The binder covers a surface of a FAS1 domain-containing protein from Alphaproteobacteria, taking in the N-terminal helix and a patch of helices, loops and strands on the domain's body.

Target: MDRRQFIASTAALVAAPLALTAPARAVTGSQTIVELAAATPDLSTLVTAVQAAGLVDTLSAPGNFTVFAPTNRAFAHLPHGVLDSLLADTDALTNVLTYHVSGDYYPAEALVGQHGVIPTVQGGHIRVNGRNGVHLNGNISVTTADVFASNGVVHIIDGVLLPH

Starting binder, a three-helix minibinder: SYYDNLSDEEFLELLKDMLEYVKKNRSKFSKRSAENMLNILEAFIEKLKAGKSVTKSDKKFIINRFKVFLKQQ

Folding the sequences together gives this model.
Amino acid sequence: MDRRQFIASTAALVAAPLALTAPARAVTGSQTIVELAAATPDLSTLVTAVQAAGLVDTLSAPGNFTVFAPTNRAFAHLPHGVLDSLLADTDALTNVLTYHVSGDYYPAEALVGQHGVIPTVQGGHIRVNGRNGVHLNGNISVTTADVFASNGVVHIIDGVLLPH
Amino acid sequence: SYYDNLSDEEFLELLKDMLEYVKKNRSKFSKRSAENMLNILEAFIEKLKAGKSVTKSDKKFIINRFKVFLKQQ
């Protein structure tokens, strides 16, 4: 397979809808996103999912990622059997987990008072409404914003974002 | 996709091509977006040159992220 063909065909894609912009200066923490999540008891299901998907190394990589992290209760609200099915299907699990990740820096400062979209690593967009708190895809709320990591920012959310 | 099933050696060569593309086309992207993309590419190139392996999901993550990055021109 020709690597140059991959890049040429991908580079011909038209630009996506305008994404929200980030502040010029980033705040950083001392732990990676994965370390931070592992140290947070209410994110233990997310950590299990990241480990099962084999994504620890990518989410530990240097950069300035944004992760929307569902709580354990958010995962428990998935329809019966859905979480177990995802954990048994690495490709499906990776698709859902990468929808929770943006490759760019979106702290609360970039979300509050804003209305727009965030591109995700999965390839779809998250719709953001920051007018009365921060709501994602209409019905999911950011409950704890700006948990700063060394390689990005984590926003804790009350529902699991599912790719459309 | 097909590109997620590359060997580590093939994936390393793809990463090098991605890195070269970003360096040559840096002015088409915001400074922060280009720097973030370069950081993860360089980290995984160094990892693979050191003989460490990567998962299929690592490959999918980076390939998808590169696709999304290219749309942000």
């Amino acid at each position: 397979m020709d690597r140059r063909q991959f890049i040429a065909s991908t580079a011909a894609l038209v630009a996506a809808p305008l994404a929200l912009t980030a502040p010029a200066r980033a705040v950083t923490g001392s732990q990676t996103i994965v370390e931070l999540a592992a140290a947070t008891p209410d994110l233990s299901t997310l950590v299990t999912a990241v480990q099962a998907a084999g994504l620890v190394d990518t989410l530990s990589a240097p950069g300035n990622f944004t992760v929307f992290a569902p709580t354990n209760r958010a995962f428990a609200h998935l329809p019966h059997g859905v979480l177990d099915s995802l954990l048994a299907d690495t490709d499906a699990l990776t698709n859902v987990l990468t929808y929770h990740v943006s490759g760019d820096y979106y702290p609360a400062e970039a979300l509050v008072g804003q209305h727009g979209v965030i591109p995700t690593v999965q390839g779809g967009h998250i719709r953001v409404n920051g007018r009365n708190g921060v709501h994602l895809n209409g019905n999911i709320s950011v409950t704890t914003a700006d948990v700063f990591a060394s390689n990005g920012v984590v926003h804790i959310i009350d529902g699991v974002l599912l790719p459309h | 996709s097909y590109y997620d099933n590359l060997s580590d050696e093939e994936f390393l060569e793809l990463l090098k091509d991605m890195l070269e593309y970003v360096k040559k086309n840096r002015s088409k992207f915001s400074k922060r977006s280009a720097e973030n993309m370069l950081n993860i590419l360089e980290a995984f190139i160094e990892k693979l040159k050191a003989g460490k392996s990567v998962t299929k999901s690592d490959k999918k993550f980076i390939i998808n992220r590169f696709k999304v990055f290219l749309k942000q021109q």

All structures and binding effects here are computed, and only experiments could confirm them. Substitutions are in the binder, and each mutant is made from and compared with the best design so far, initially the starting binder.

Problem. Binder Tyr3 touches target Met1 and Phe6, and binder Asp17 forms a salt bridge with target Arg3. Does Tyr3Phe/Asp17Leu make a better binder?

Solution. No, a far worse one is predicted. Phe3 keeps only target Phe6, while Leu17 meets target Arg3 and Arg4 without offering a countercharge. The lost salt bridge may contribute.

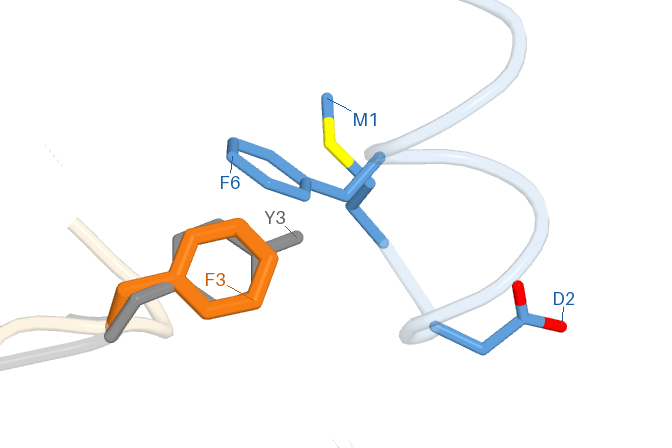
Tyr3Phe near target Met1, Asp2 and Phe6, with the old side chain gray, the new orange and the target blue. Each close-up shows one of several predicted models, with close polar atoms joined by dashes; some don't hold up in repeat predictions, and the text doesn't count them.

Problem. In helix 3, binder Ser57 hydrogen-bonds to target Thr94 and the Ala53 backbone, and binder Ile62 touches target Thr58. With Ser57Glu/Ile62Asn, should we expect improvement?

Solution. No, expect a steep decline. The complex cannot be modelled reliably, so new contacts are unknown. Glutamate may overfill the serine's niche, and asparagine gives up hydrophobic surface.

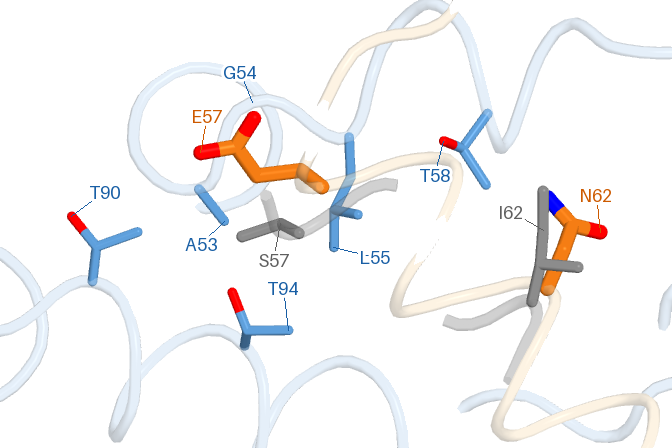
Ser57Glu/Ile62Asn with target Ala53, Leu55, Thr58 and Thr94.

Problem. Binder Tyr3 rests against target Met1 and Phe6, and binder Gln72 hydrogen-bonds to target Asp104. Should Tyr3Ile/Gln72Leu be considered a gain-of-binding variant?

Solution. No, it loses predicted binding. Ile3 makes no lasting contact, Leu72 cannot supply the hydrogen bond, and binder Met18 and Phe66 leave target Phe6. Tyrosine may help organise that hydrophobic cluster.

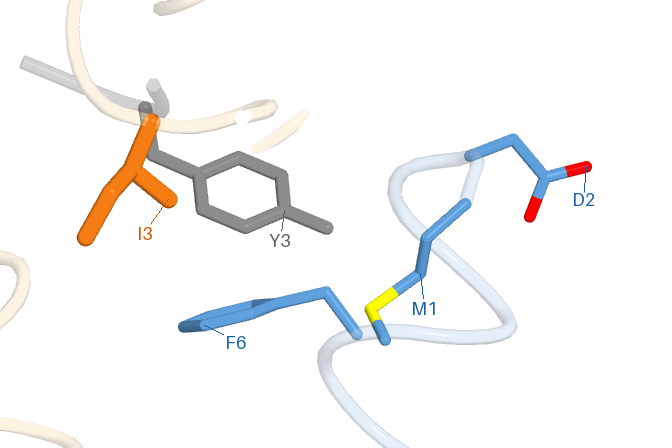
Tyr3Ile near target Met1, Asp2 and Phe6.

Problem. In helix 1, binder Glu13 makes a backbone hydrogen bond to target Arg3, and binder Tyr21 covers target Ile7 and Ala11. Characterise the effect of Glu13Asp/Tyr21Leu.

Solution. Unfavourable: computed binding suffers. Asp13 still touches target Arg3 without the hydrogen bond, and Leu21 reaches only target Ile7. The smaller side chains probably cover this helix less well.

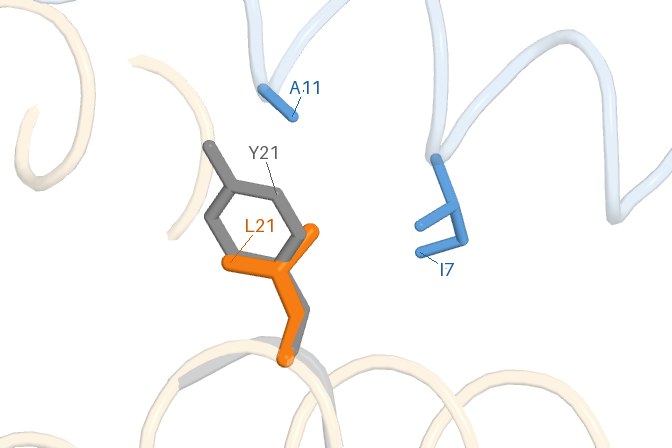
Tyr21Leu near target Ile7 and Ala11.

Problem. Binder Tyr2 touches target Met1, and binder Asn64 touches target Val121. How does Tyr2Asp/Asn64Arg affect the bound state?

Solution. The modelled bound state is strongly destabilised. Both contacts persist, and Arg64 adds a hydrogen bond to target Thr98. However, binder Lys56 and Ser57 lose their bonds to target Asp91 and Thr94, suggesting that helix 3 shifts.

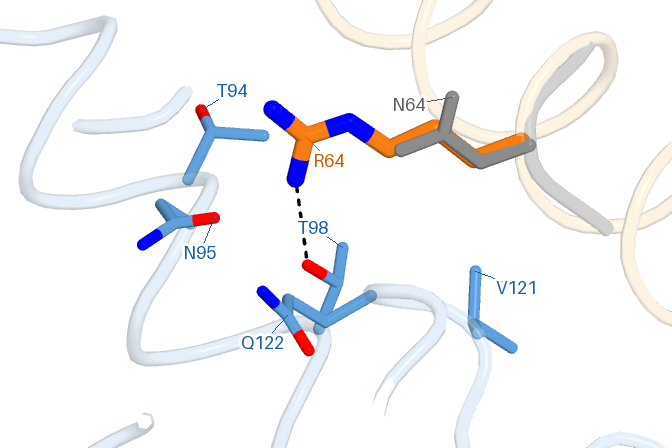
Asn64Arg near target Thr94, Thr98 and Val121.

Problem. Binder Asn36, in helix 2, touches target Asn64, and binder Ser57 nestles among target Ala53, Leu55 and Thr94. Does Asn36Gln/Ser57Trp make a better binder?

Solution. No, a much worse one is predicted, with no trustworthy placement on the target. Tryptophan is plausibly too bulky for the niche, though Gln36 may also contribute.

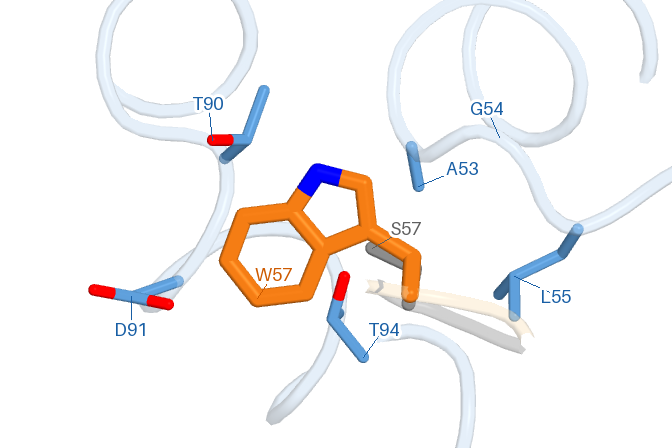
Ser57Trp near target Ala53, Leu55 and Thr94.

Problem. Binder Asn36 lies against target Asn64, and binder Lys56 forms a salt bridge with target Asp91. Should we expect improvement from Asn36Glu/Lys56Tyr?

Solution. No, expect a large decline. Both new residues hydrogen-bond to the old partners, but the salt bridge is gone and Glu36 sits near negatively charged target Asp104. Poorer charge matching is a likely cause.

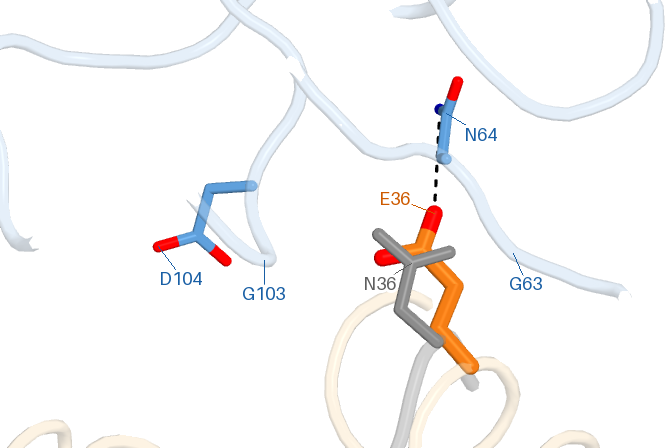
Asn36Glu near target Asn64 and Asp104.

Problem. Binder Phe44, in helix 2, covers target Asp57 and Thr58. Binder Arg65 touches target Val121 and hydrogen-bonds to the target's Gly103 backbone. Is Phe44Tyr/Arg65Ile a gain-of-binding variant?

Solution. No, it loses much of its predicted binding, and its position is uncertain. The added hydroxyl may be hard to bury, or isoleucine may be too short to cover target Gly103.

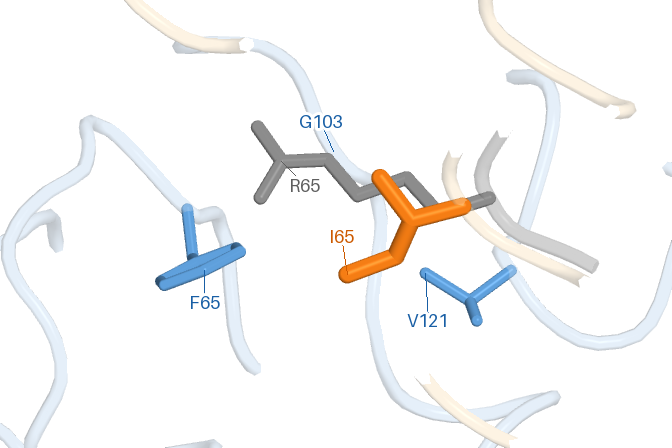
Arg65Ile near target Phe65, Gly103 and Val121.

Problem. Binder Leu14 contacts target Arg3 and Phe6, and binder Asn64 contacts target Val121. Characterise the effect of Leu14His/Asn64Met.

Solution. Very unfavourable: computed binding falls sharply. Met64 additionally reaches target Gln122, but His14 loses target Phe6, and neighbouring contacts with the N-terminal helix disappear. Polar histidine may suit that hydrophobic cluster poorly.

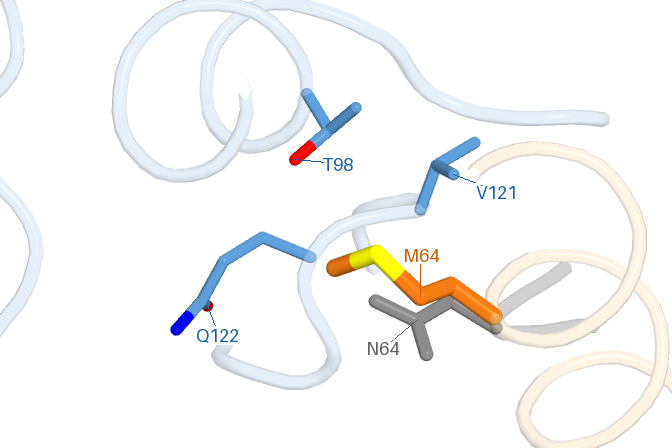
Asn64Met near target Thr98, Val121 and Gln122.

Problem. Binder Asp17 pairs with target Arg3, and binder Asn64 adjoins target Val121. What does Asp17Ala/Asn64Arg do to the bound state?

Solution. It is predicted to be greatly destabilised, and no dependable arrangement emerges. Alanine cannot form the salt bridge, and position 64 may dislike long side chains. Their shares cannot be separated.

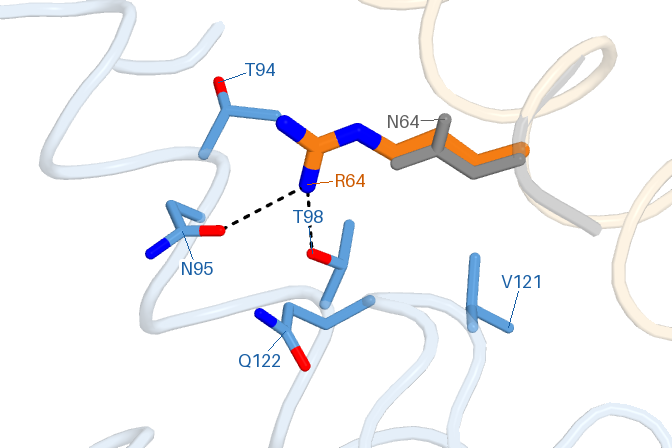
Asn64Arg with target Thr98, Val121 and Gln122.

Problem. Binder Phe44 lies over target Asp57 and Thr58, and binder Ser57 bonds to target Ala53 and Thr94. Does Phe44Arg/Ser57Gln make a better binder?

Solution. No, a far worse one is predicted. Arg44 only grazes target Thr58 and Ala61, while Gln57 trades the serine's hydrogen bonds for one to target Asp91. That probably cannot replace the close fit of ring and serine.

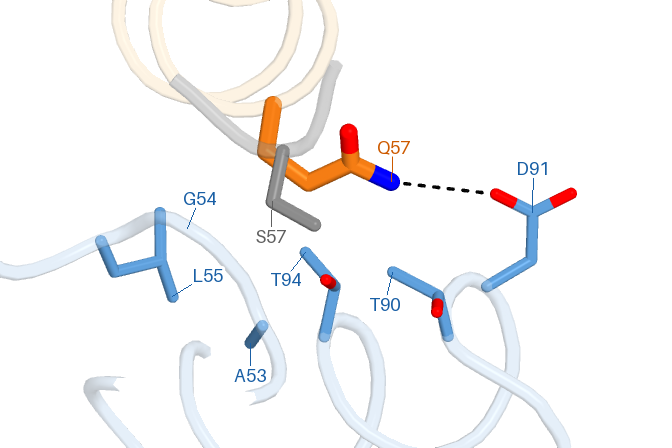
Ser57Gln near target Ala53, Thr90, Asp91 and Thr94.

Problem. Binder Phe44 contacts target Asp57 and Thr58, and binder Lys60 contacts target Thr94. If we introduce Phe44Asp/Lys60His, should we expect improvement?

Solution. No, expect a severe decline, with no credible model of the complex. Asp44 would remove a ring and bring negative charge near target Asp57, a plausible double penalty.

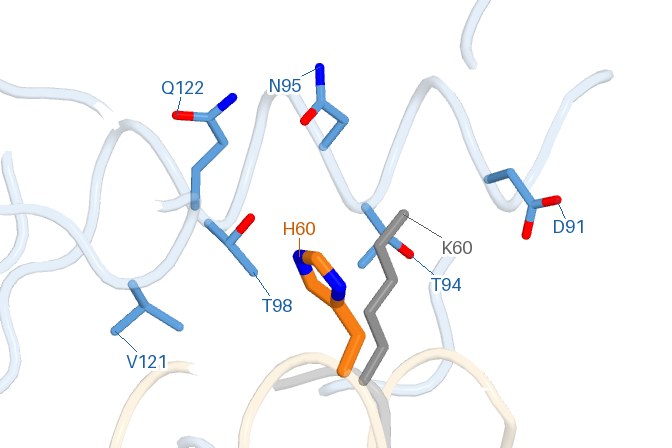
Lys60His near target Asp91, Thr94 and Thr98.

Problem. Binder Phe61 fills a pocket of target Leu55, Thr58, Leu59, Thr98, Val101 and Val121, while binder Val68 skims the region around target Thr120. Should Phe61Tyr/Val68Ala count as a gain-of-binding variant?

Solution. No, predicted binding drops heavily. Tyr61 keeps the same neighbours, Ala68 just brushes target Thr120, and binder Arg65 loses its hydrogen bond. Burying a hydroxyl in this largely nonpolar pocket may be costly.

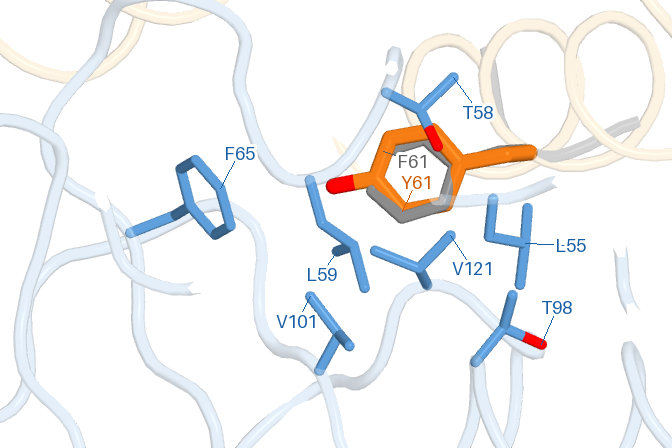
Phe61Tyr among target Leu55, Leu59, Val101 and Val121.

Problem. Binder Glu10 grazes target Arg3, and binder Phe61 occupies the hydrophobic pocket. Characterise the effect of Glu10Gln/Phe61Glu.

Solution. Highly unfavourable: computed binding suffers badly, and the binder's placement is unreliable. Putting a charge among leucines and valines is the likelier cause.

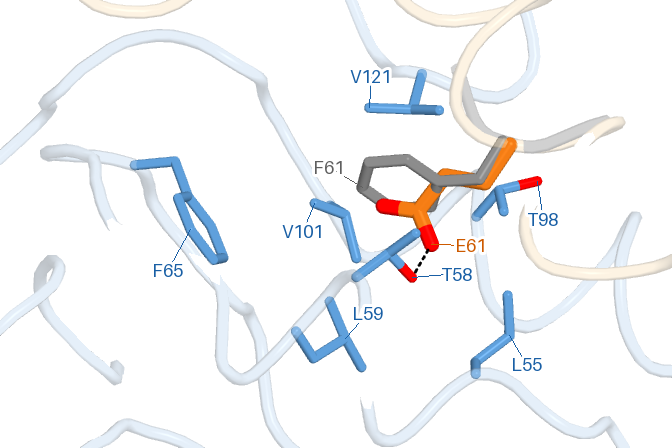
Phe61Glu among target Leu55, Leu59, Val101 and Val121.

Problem. Binder Ile40, in helix 2, touches target Ala61 and Phe65, and binder Lys71 shares a backbone hydrogen bond with target Ala16. How does Ile40Phe/Lys71Ser affect the bound state?

Solution. The modelled bound state is stabilised, and this becomes the best design so far. Phe40 keeps both partners, perhaps filling the space better. Ser71 only skims target Val14 and Ala15, while binder Arg32 gains contacts with target Ala24 and Arg25, so the source of the gain is uncertain.

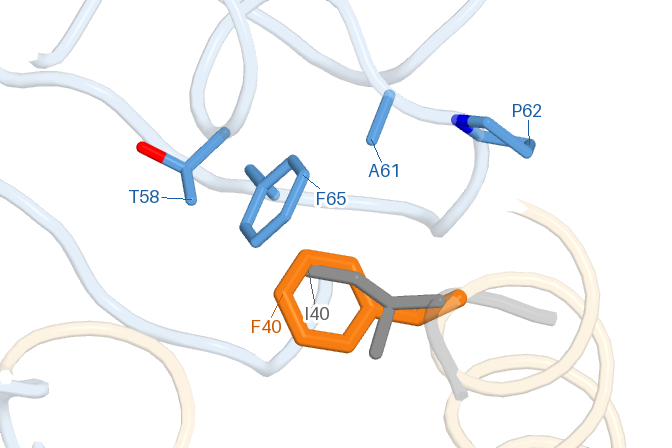
Ile40Phe near target Ala61, Pro62 and Phe65.

Problem. Binder Asp17 forms its salt bridge with target Arg3, and binder Ala43 touches target Pro62. Does Asp17Ser/Ala43Ile make a better binder?

Solution. No, a worse one is predicted. Ile43 still meets target Pro62, and Ser17 hydrogen-bonds to target Arg3. A neutral hydroxyl is probably a weaker partner for arginine than a carboxylate.

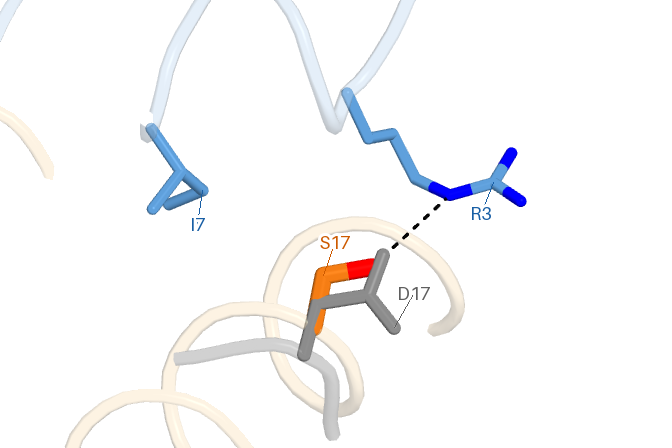
Asp17Ser near target Arg3 and Ile7.

Problem. Binder Asn39 brushes target Pro62. Binder Arg65 now touches target Phe65, Gly103 and Val121, hydrogen-bonding to the glycine's backbone. Should we expect improvement from Asn39Glu/Arg65Tyr?

Solution. Yes, improvement is expected, and both substitutions join Phe40 and Ser71 in the best design so far. Glu39 settles against target Pro62, and Tyr65 keeps arginine's neighbours without the hydrogen bond. A broad ring may cover this nonpolar patch better than arginine or isoleucine, though neither substitution is tested alone.

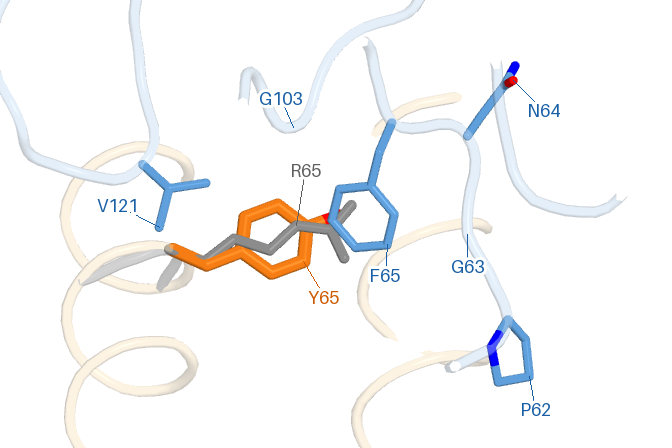
Arg65Tyr near target Phe65, Gly103 and Val121.

Problem. Binder Phe61 fills its pocket, now including target Phe65, and binder Ser71 skims target Val14 to Ala16. Is Phe61Leu/Ser71Lys a gain-of-binding variant?

Solution. No, it loses predicted binding. Lys71 touches target Leu13, but Leu61 no longer reaches target Leu59, Phe65 or Val101. Leucine seems too small to fill the pocket.

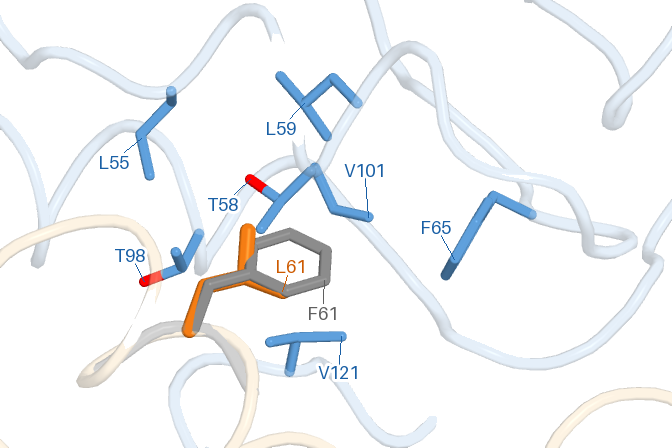
Phe61Leu among target Leu55, Leu59, Phe65 and Val101.

Problem. Binder Tyr3 touches target Met1 and Phe6 and hydrogen-bonds to the target's Asp2 backbone, while binder Ile62 touches target Thr58. Characterise the effect of Tyr3Asp/Ile62Tyr.

Solution. Strongly unfavourable: computed binding declines steeply. Asp3 finds no steady partner, and Tyr62 only grazes target Thr58 and Ala61. Binder Met18 and Phe66 again leave target Phe6, suggesting that the cluster depends on Tyr3.

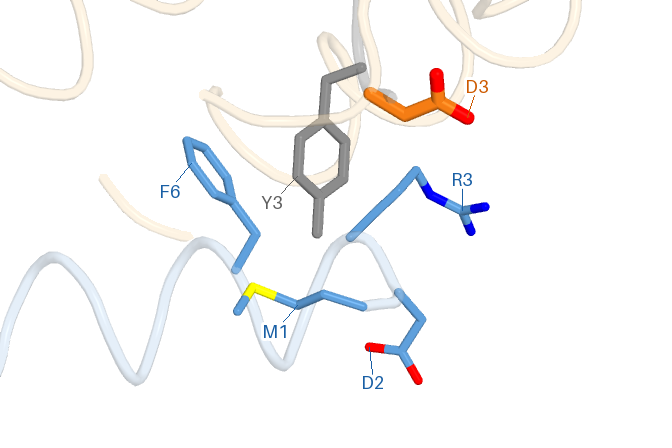
Tyr3Asp near target Met1, Asp2, Arg3 and Phe6.

The best design overall carries Asn39Glu/Ile40Phe/Arg65Tyr/Lys71Ser. It is predicted to bind far better than the starting binder, and its interface is modelled with confidence.

Final binder: SYYDNLSDEEFLELLKDMLEYVKKNRSKFSKRSAENMLEFLEAFIEKLKAGKSVTKSDKKFIINYFKVFLSQQ

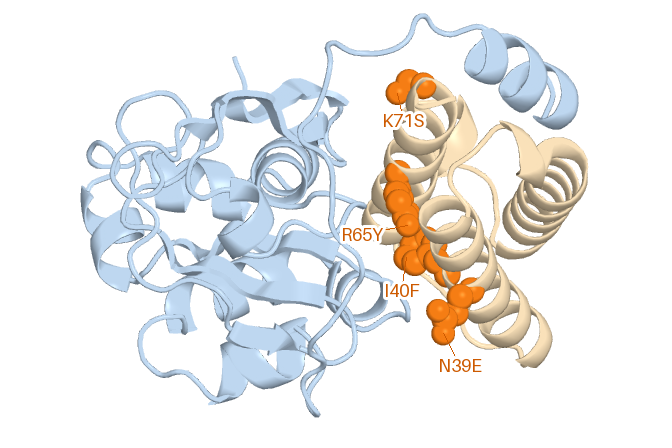
The final complex, with the target pale blue, the binder pale orange and the changed side chains as orange spheres.

Because substitutions come in pairs, preferences at individual positions are inferences. Against the target's N-terminal helix, the predictions favour binder Tyr3, Leu14 and Tyr21 covering target Phe6 and Ile7, with acidic binder Asp17 facing target Arg3.

On the domain's body, they favour phenylalanine at binder position 61 in the hydrophobic pocket and at 44 over target Thr58, with a small hydrogen-bonding serine at 57. Aromatic rings at binder positions 40 and 65 appear to suit the patch around target Phe65.

The predictions argue against hydroxyls or charges at binder positions 44 and 61, a smaller residue at 61, larger ones at 57 or 64, and an acid near target Asp57 or Asp104 at binder position 44 or 36. They also discourage trading close packing or the salt bridge to target Arg3 for a new hydrogen bond.